Substitutions in a minibinder against a Streptomyces DUF4303 protein

The surface covered by the binder spans helices, strands and loops of a DUF4303 domain-containing protein from Streptomyces, and mixes aromatic, small and charged side chains. The binder was a 91-residue miniprotein, and each design introduced substitutions into the running best. All structures were computed, and gains, losses or retention of binding were likewise assessed by calculation rather than measurement.

Target sequence: MGIHEAADDVLRRCASASFSEAADLYVALSLGRLYWPETRLVNGAVFLALNPGDAEEIERRVAAWNESGAMTWSQFVDSFNAFDIRYLFAQWPGYPEALEEAEMFLAQLLLEAWTAKLRSDFPDRAFSVELDDDIESDGPRILVRQTRIGQ

Starting binder sequence: RRRELPFGPETTQTEHNILPGQLQILREKVRAFKREHGLPVELDDEEFARNPELREFVRRQLELNSAVFEGLFGKPLPPAFFDRALEVVRR

Folding the sequences together gives this model.
Amino acid sequence: MGIHEAADDVLRRCASASFSEAADLYVALSLGRLYWPETRLVNGAVFLALNPGDAEEIERRVAAWNESGAMTWSQFVDSFNAFDIRYLFAQWPGYPEALEEAEMFLAQLLLEAWTAKLRSDFPDRAFSVELDDDIESDGPRILVRQTRIGQ
Amino acid sequence: RRRELPFGPETTQTEHNILPGQLQILREKVRAFKREHGLPVELDDEEFARNPELREFVRRQLELNSAVFEGLFGKPLPPAFFDRALEVVRR
């Protein structure tokens, strides 16, 4: 209900082209992978693979994991699945006002999309997908937590 | 024009994902240290500077954070991580 109104407000104020004028095939496919990501079950934990090749890289990094360091397995998994929304717009040359509204719109969309994707791929597991701003000056991050990670 | 990222432009997306988690763990460990040593949760810069045991604890935790990051990515923690860490451990 409110999701299209928020998007329309941002697009009108950003003077952005309509979808048909703004579309780029590679951008569209990349955003598809962001909003409906490949998931991979590795060593009992679910990881989000956002880019081509990420699933293989996740497996390699898990093989290199060493719990003798500063993080537990659970903390490592949660940290790996976190996503800083500001990273999406690191290269954006546009107006700062448009960025703030776009970040909040996309954060809400990602929360809903990732929740649905995880439920779809792993209906027998419980996940929490939340917006986190504990480091308030850094902008929003999306956190994915899961309750069964190595059994 | 590029937007300033929390850990600098040299940080990859995957590195960006892990660094906030390391900061949160550091915050929790430092808060536990503060409780064990009767220190207030919030400290200003001068109060932090006056506590050599807290500074040493933080330094050792940062060494552990560095070891994890270097083990995963083969490179040192970005300098911005340390700036963020000092902010986080005061609060």
């Amino acid at each position: 209900m409110g999701i299209h109104e928020a998007a329309d407000d941002v697009l009108r104020r950003c003077a952005s082209a309509s979808f048909s004028e703004a579309a780029d095939l590679y951008v569209a496919l990349s955003l598809g992978r962001l909003y409906w990501p490949e998931t991979r079950l590795v060593n009992g934990a679910v990881f989000l693979a956002l880019n081509p090749g990420d699933a293989e890289e996740i497996e390699r990094r898990v093989a290199a994991w060493n719990e003798s360091g500063a993080m537990t397995w659970s903390q490592f998994v949660d940290s790996f699945n976190a996503f800083d929304i500001r990273y999406l717009f690191a290269q954006w040359p546009g107006y700062p006002e448009a960025l703030e509204e776009a970040e909040m719109f996309l954060a809400q969309l990602l929360l809903e999309a990732w929740t649905a994707k995880l439920r779809s791929d792993f209906p027998d597991r419980a996940f929490s997908v939340e917006l986190d701003d504990d480091i308030e000056s850094d902008g929003p991050r999306i956190l994915v937590r899961q309750t069964r990670i190595g059994q | 024009r590029r937007r300033e990222l929390p850990f600098g432009p040299e940080t990859t997306q995957t590195e960006h994902n892990i660094l906030p988690g390391q900061l949160q763990i550091l915050r929790e460990k430092v808060r536990a240290f503060k409780r064990e040593h009767g220190l207030p949760v919030e400290l200003d810069d001068e109060e932090f500077a006056r506590n050599p045991e807290l500074r040493e604890f933080v330094r050792r935790q940062l060494e552990l954070n560095s070891a994890v990051f270097e083990g995963l990515f083969g490179k040192p923690l970005p300098p911005a991580f340390f700036d963020r860490a000092l902010e986080v451990v005061r609060r």

Design 1. I18R replaced an isoleucine in binder helix 1, whose contacts were unknown because the starting design could not be placed reliably on the target. Computed binding went down, and the starting design was kept. The variant's placement was also uncertain, so no contact explained the decline.

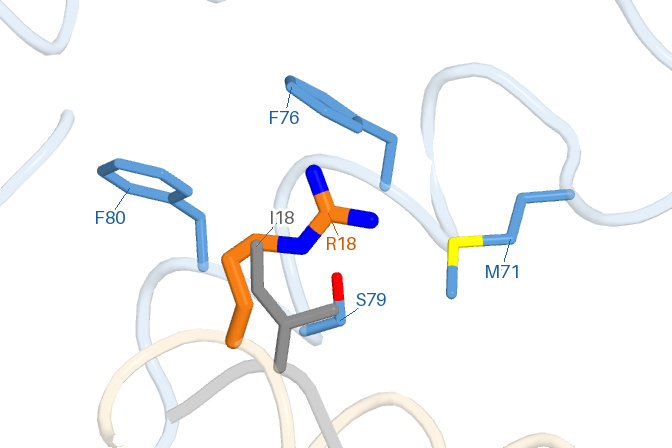
I18R near target Met71, Phe76, Ser79 and Phe80, with the old side chain gray, the new one orange and target residues blue. Here and below, any dashes link polar atoms that lie close in one sampled model; the text follows the consensus of the predictions, so the two can differ.

Design 2. Q24M/Q61E changed glutamines in binder helices 1 and 3, neither with established contacts. The predicted effect was positive, and this became the running best. The binder now had a defined placement, with Met24 grazing target Asp134 and Ile135 and Glu61 making no persistent contact. Such sparse contacts did not explain the gain, and neither substitution could be credited alone.

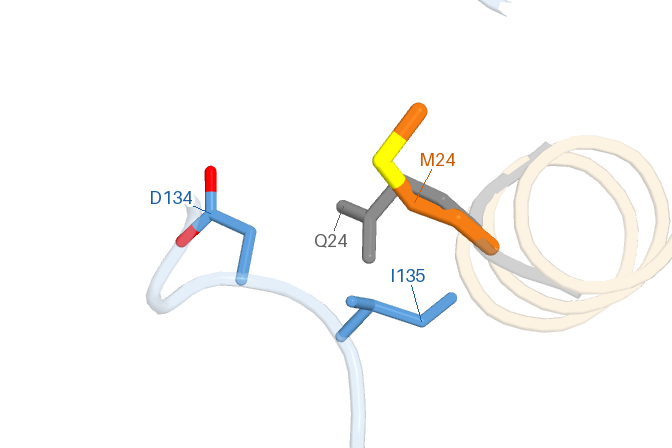
Q24M with target Asp134 and Ile135.

Design 3. E42D shortened an acidic binder loop residue that had no lasting contact with the target. It was predicted to be neutral and was not retained. Asp42 also stayed clear of the interface, which probably explained the tolerance, although binder Arg84 gained a salt bridge with target Asp138.

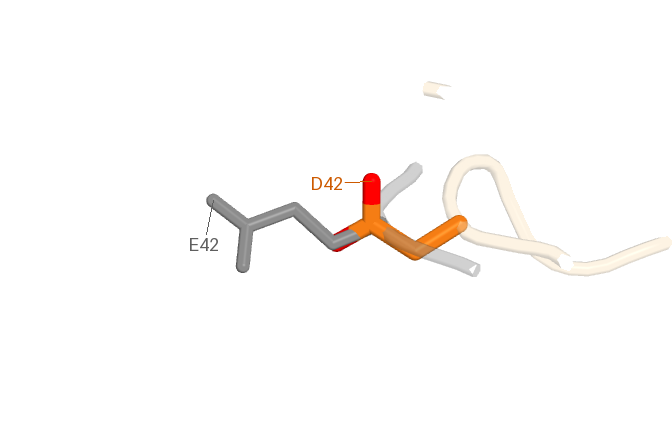
E42D, with no target residue close enough to be drawn.

Design 4. R3E/I25T altered binder Arg3, a loop residue salt-bridged to target Glu103, and Ile25, which lay in helix 1 against target Met71 and Gln75. The design scored far below the running best and was discarded. It no longer docked in a dependable way. Repulsion from Glu103 and reduced nonpolar packing were both plausible causes, but could not be separated.

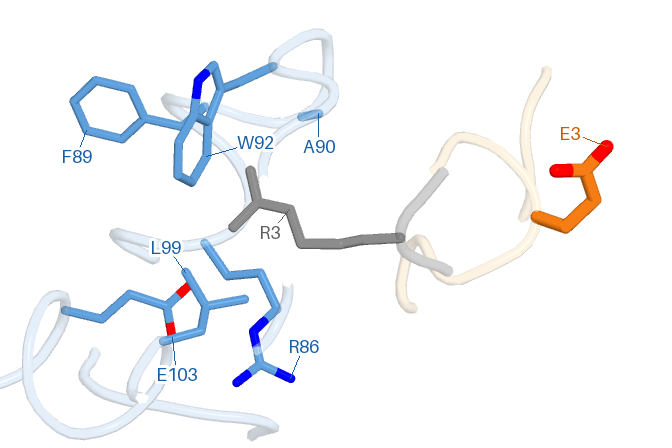
R3E laid onto the earlier design's pose, with target residues including Arg86 and Glu103.

Design 5. F73I replaced a phenylalanine in binder helix 3 that rested against target Arg61. Computed binding went down sharply, and the substitution was dropped. The binder's position became uncertain. A flat aromatic ring can lie along an arginine side chain, and the smaller, branched isoleucine probably could not reproduce that fit.

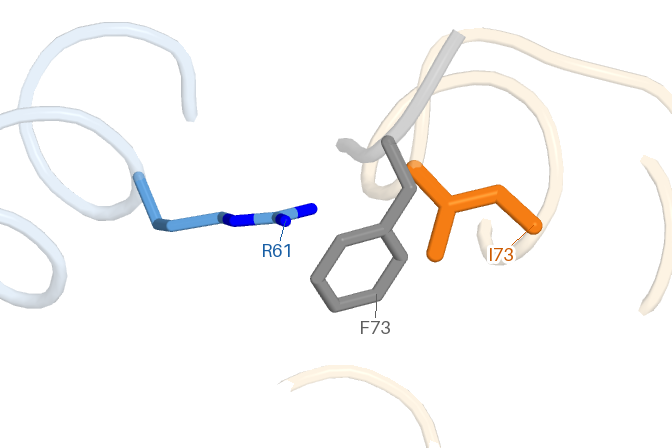
F73I with target Arg61.

Design 6. R91H changed the binder's last residue, which formed a salt bridge with target Glu136. The design ranked about level with the running best and was not adopted. His91 made no regular contact, suggesting that this terminal bridge was dispensable. Elsewhere, binder Gln13, Asn17 and Arg84 gained contacts with target Phe83, Ala82 and Asp138, respectively, while binder Thr14 lost its hydrogen bond to target Glu57.

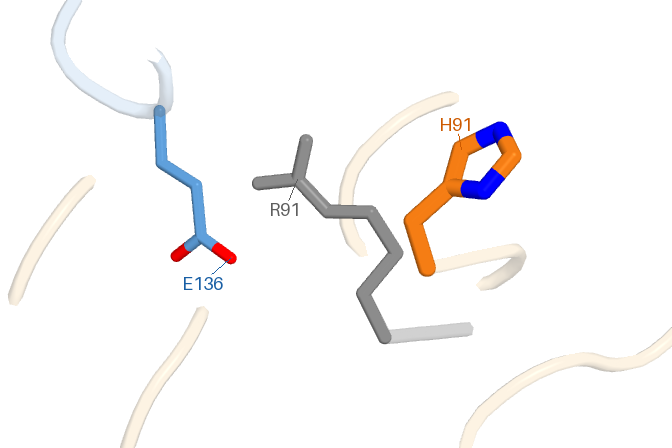
R91H with target Glu136.

Design 7. P20E replaced a proline in binder helix 1 that lay against target Arg141. The predicted effect was strongly positive, and the design became the running best. Glu20 sat near the like-charged target Asp84, while the Gln13, Asn17 and Thr14 contacts changed as in design 6. Since that design was neutral, those shifts were unlikely to explain the gain. Removing a proline, which cannot donate a backbone hydrogen bond, may have steadied the helix, and the nearby Arg141 may have favored an acid.

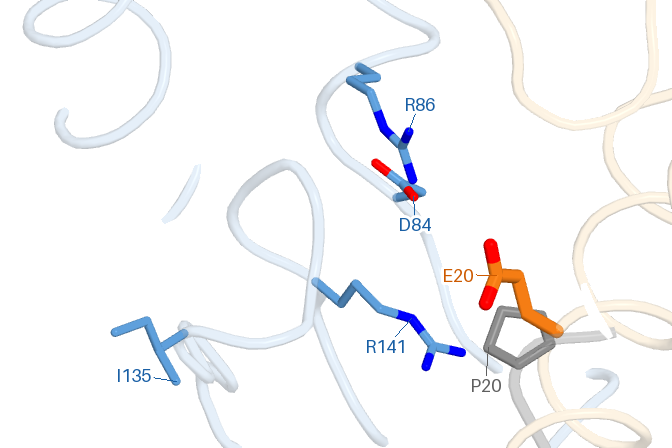
P20E with target Asp84, Arg86, Ile135 and Arg141.

Design 8. V68I added one carbon to a valine in binder helix 3 that lightly touched target Trp65, Ser68, Ala70 and Met71. The substitution was predicted to be highly deleterious and was rejected. No reliable binding arrangement remained. Despite its light contacts, the valine may have occupied a space with little room to spare.

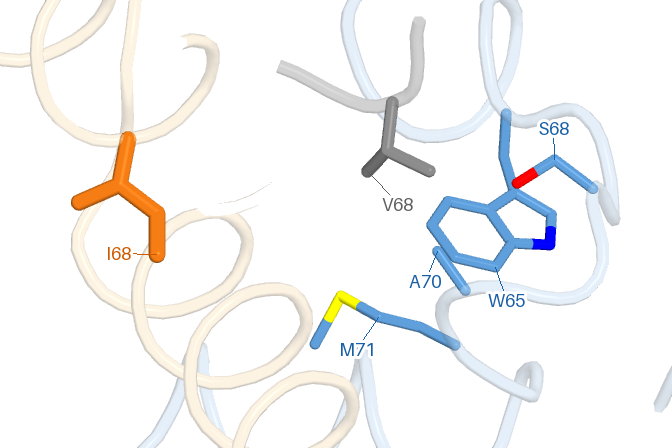
V68I laid onto the earlier design's pose, with target Trp65, Ser68, Ala70 and Met71.

Design 9. I25M/F73L changed binder Ile25, seated on target Met71 and Gln75, and Phe73, seated on target Arg61. The pair ranked far lower and was not kept. Met25 additionally reached target Ala70, while Leu73 made a backbone hydrogen bond to Arg61 in place of the packing. The binder shifted, gaining contacts through Arg3 and Glu4 but losing its Asn17 hydrogen bond to target Phe80 and its Ile18 packing on target Phe76. Loss of the ring may have contributed, as in design 5, but Met25 could not be excluded.

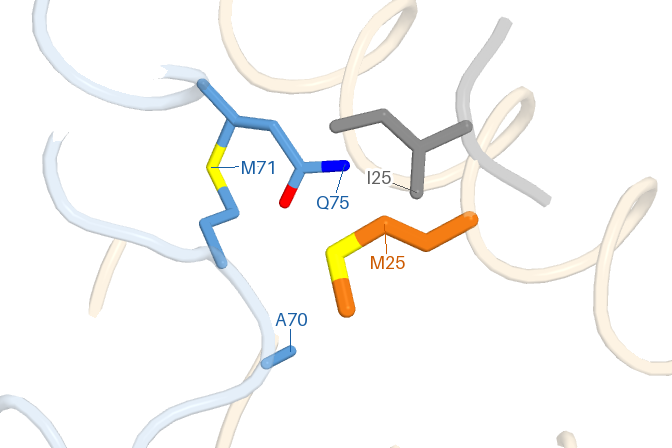
I25M with target Ala70, Met71 and Gln75.

Design 10. H16L replaced a histidine in binder helix 1 that hydrogen-bonded to target Asp84 and Tyr87 and also packed against the tyrosine. Computed binding went down steeply, so His16 stayed. The variant had no well-defined placement. Leucine's side chain cannot form hydrogen bonds, and it probably left these polar groups without a partner.

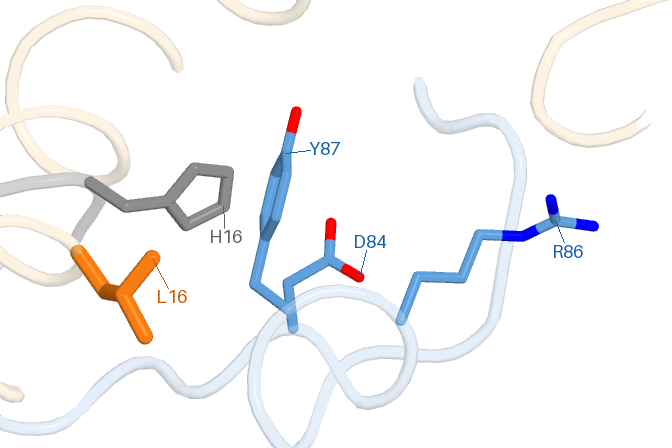
H16L with target Asp84, Arg86 and Tyr87.

Design 11. L5T/L72M changed two binder leucines. Leu5, in a loop, lay on target Tyr87 and Ala90; Leu72, in helix 3, contacted target Arg61, Trp65 and Phe76. The design scored below the running best and was set aside. Thr5 only brushed Tyr87, and Met72 kept the backbone hydrogen bond to Arg61 but packed only on Trp65 and Phe76. Thinner nonpolar contact at either site could have been responsible.

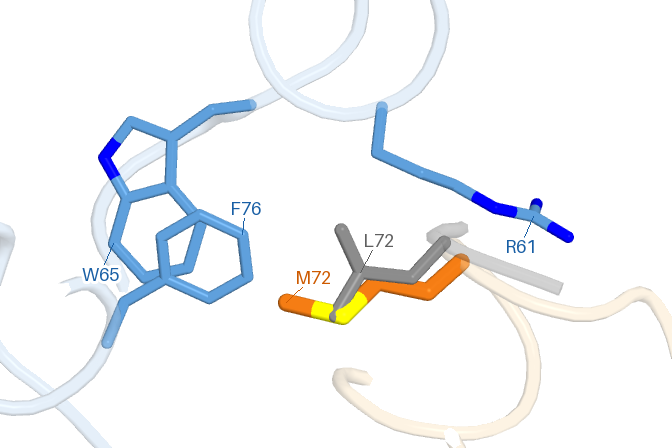
L72M with target Arg61, Trp65 and Phe76.

Design 12. K29E reversed the charge of a lysine in binder helix 1 that hydrogen-bonded to the backbone of target Gly69. The predicted effect was strongly negative, and the lysine was retained. Glu29 found no stable partner, probably because a carboxylate cannot donate a hydrogen bond to a backbone carbonyl. New packing of binder His16 on target Asp84 and binder Val68 on target Ala70 did not compensate.

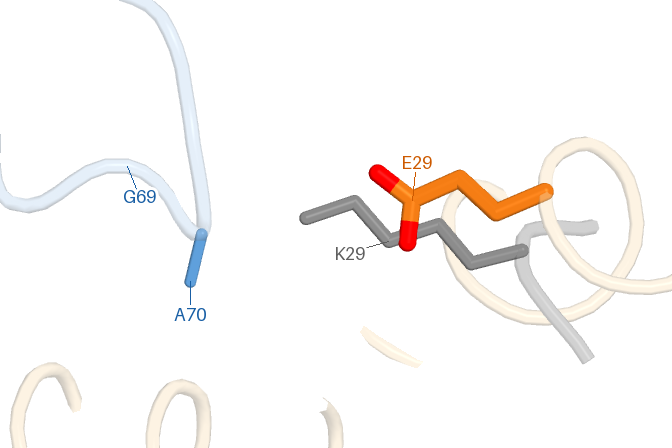
K29E with target Gly69 and Ala70.

Design 13. I25R placed a charge where binder Ile25 packed against target Met71 and Gln75. It ranked much lower and was not carried forward. Arg25 merely skimmed target Ala70, Met71 and Gln75, although binder Arg3, Glu4 and Gln13 gained contacts elsewhere. This single substitution suggested that the site favored a compact hydrophobic side chain, consistent with designs 4 and 9.

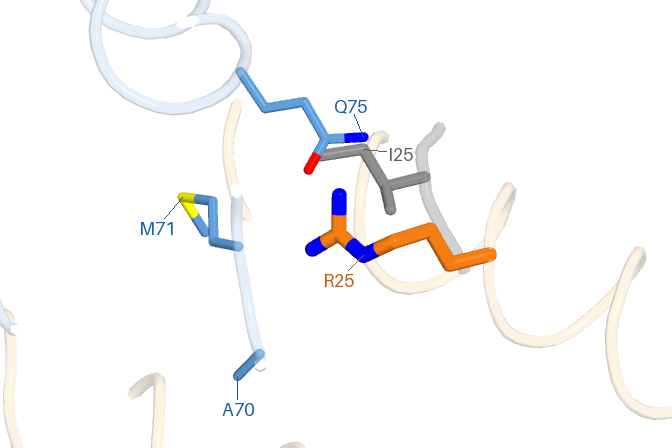
I25R with target Ala70, Met71 and Gln75.

Design 14. Q22V/L64V changed binder Gln22, in helix 1 against target Met71, and Leu64, in helix 3 against target Gly69 and Ala70. Computed binding went down substantially, and both were discarded. Val64 kept its partners, but Val22 scarcely reached Met71, and binder Arg27 lost a salt bridge with target Glu136. Shorter reach or valine's low helix propensity may have mattered, though neither position was tested alone.

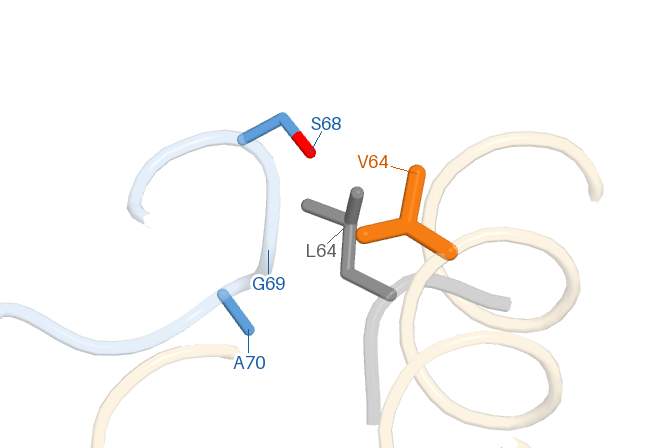
L64V with target Ser68, Gly69 and Ala70.

Design 15. T14F enlarged a threonine in binder helix 1 that touched target Phe80. It was predicted to be beneficial and became the running best. Phe14 kept that contact and extended to target Asp54, Glu57 and Ile58. The ring probably filled hydrophobic space beside Ile58 and Phe80 that threonine had left open. Binder Arg3 also gained packing on target Tyr95, and binder Arg91 bridged to target Glu136.

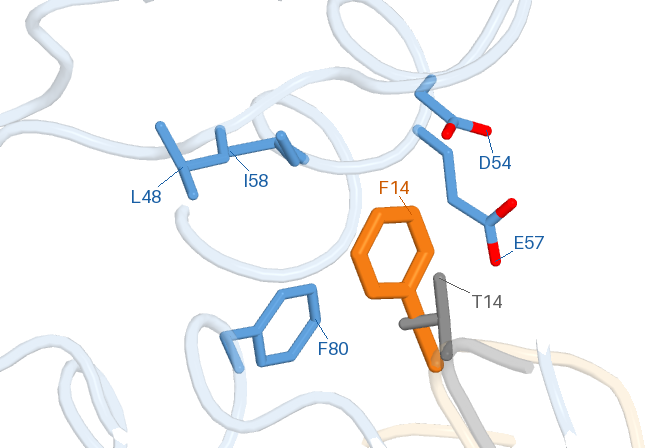
T14F with target Leu48, Asp54, Glu57, Ile58 and Phe80.

Design 16. V68L lengthened the binder valine that lay in light contact with target Trp65, Ser68, Ala70 and Met71. The design scored far below the running best and was rejected. As with isoleucine, the binder could not be positioned with confidence. Two differently branched replacements had now fared alike, pointing to size as the likely constraint.

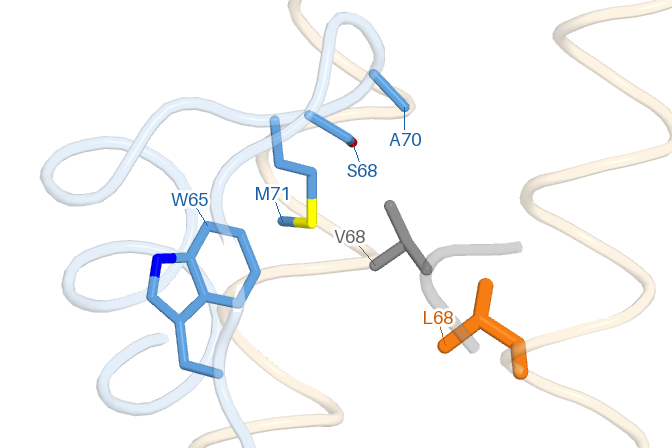
V68L laid onto the earlier design's pose, with target Trp65, Ser68, Ala70 and Met71.

Design 15, carrying T14F/P20E/Q24M/Q61E, was the best overall. It ranked far higher than the starting design, and its interface was predicted with confidence.

Final binder sequence: RRRELPFGPETTQFEHNILEGQLMILREKVRAFKREHGLPVELDDEEFARNPELREFVRRELELNSAVFEGLFGKPLPPAFFDRALEVVRR

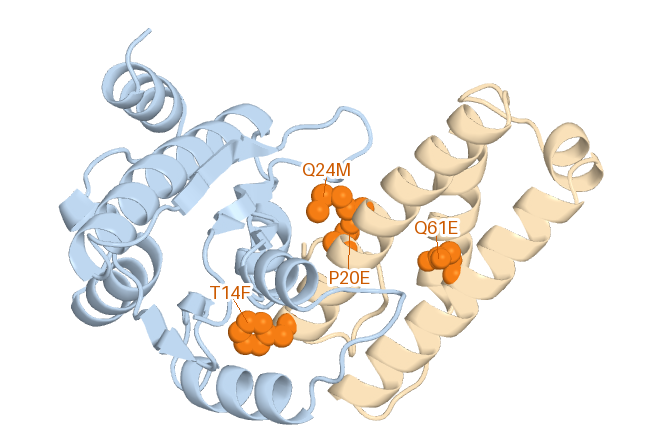
The final complex, with the target pale blue, the binder pale orange and side chains that differ from the start as orange spheres.

The predictions favored an interface built around binder helix 1, with an aromatic ring at position 14 against target Ile58 and Phe80, and compact hydrophobic residues at 18 and 25 against target Phe76/Phe80 and Met71/Gln75, respectively. Polar contacts accompanied this packing: binder His16 bonded to target Asp84 and Tyr87, binder Asn17 to the backbone of target Phe80 and Ala82, and binder Lys29 to the backbone of target Gly69. At position 20, glutamate was preferred to proline, and in the final model it formed a salt bridge with target Arg141.

In binder helix 3, the predictions favored a small valine at 68 and phenylalanine at 73 against target Arg61. Binder Arg3, Leu5, Gln22, Leu64 and Leu72 also contacted the target and appeared worth keeping, although they were varied only in pairs. Positions 42 and 91 tolerated the substitutions tried. The changes to avoid, by these calculations, were arginine at 18 or 25, an acid at 29, added bulk at 68, and loss of the polar ring at 16 or the aromatic ring at 73.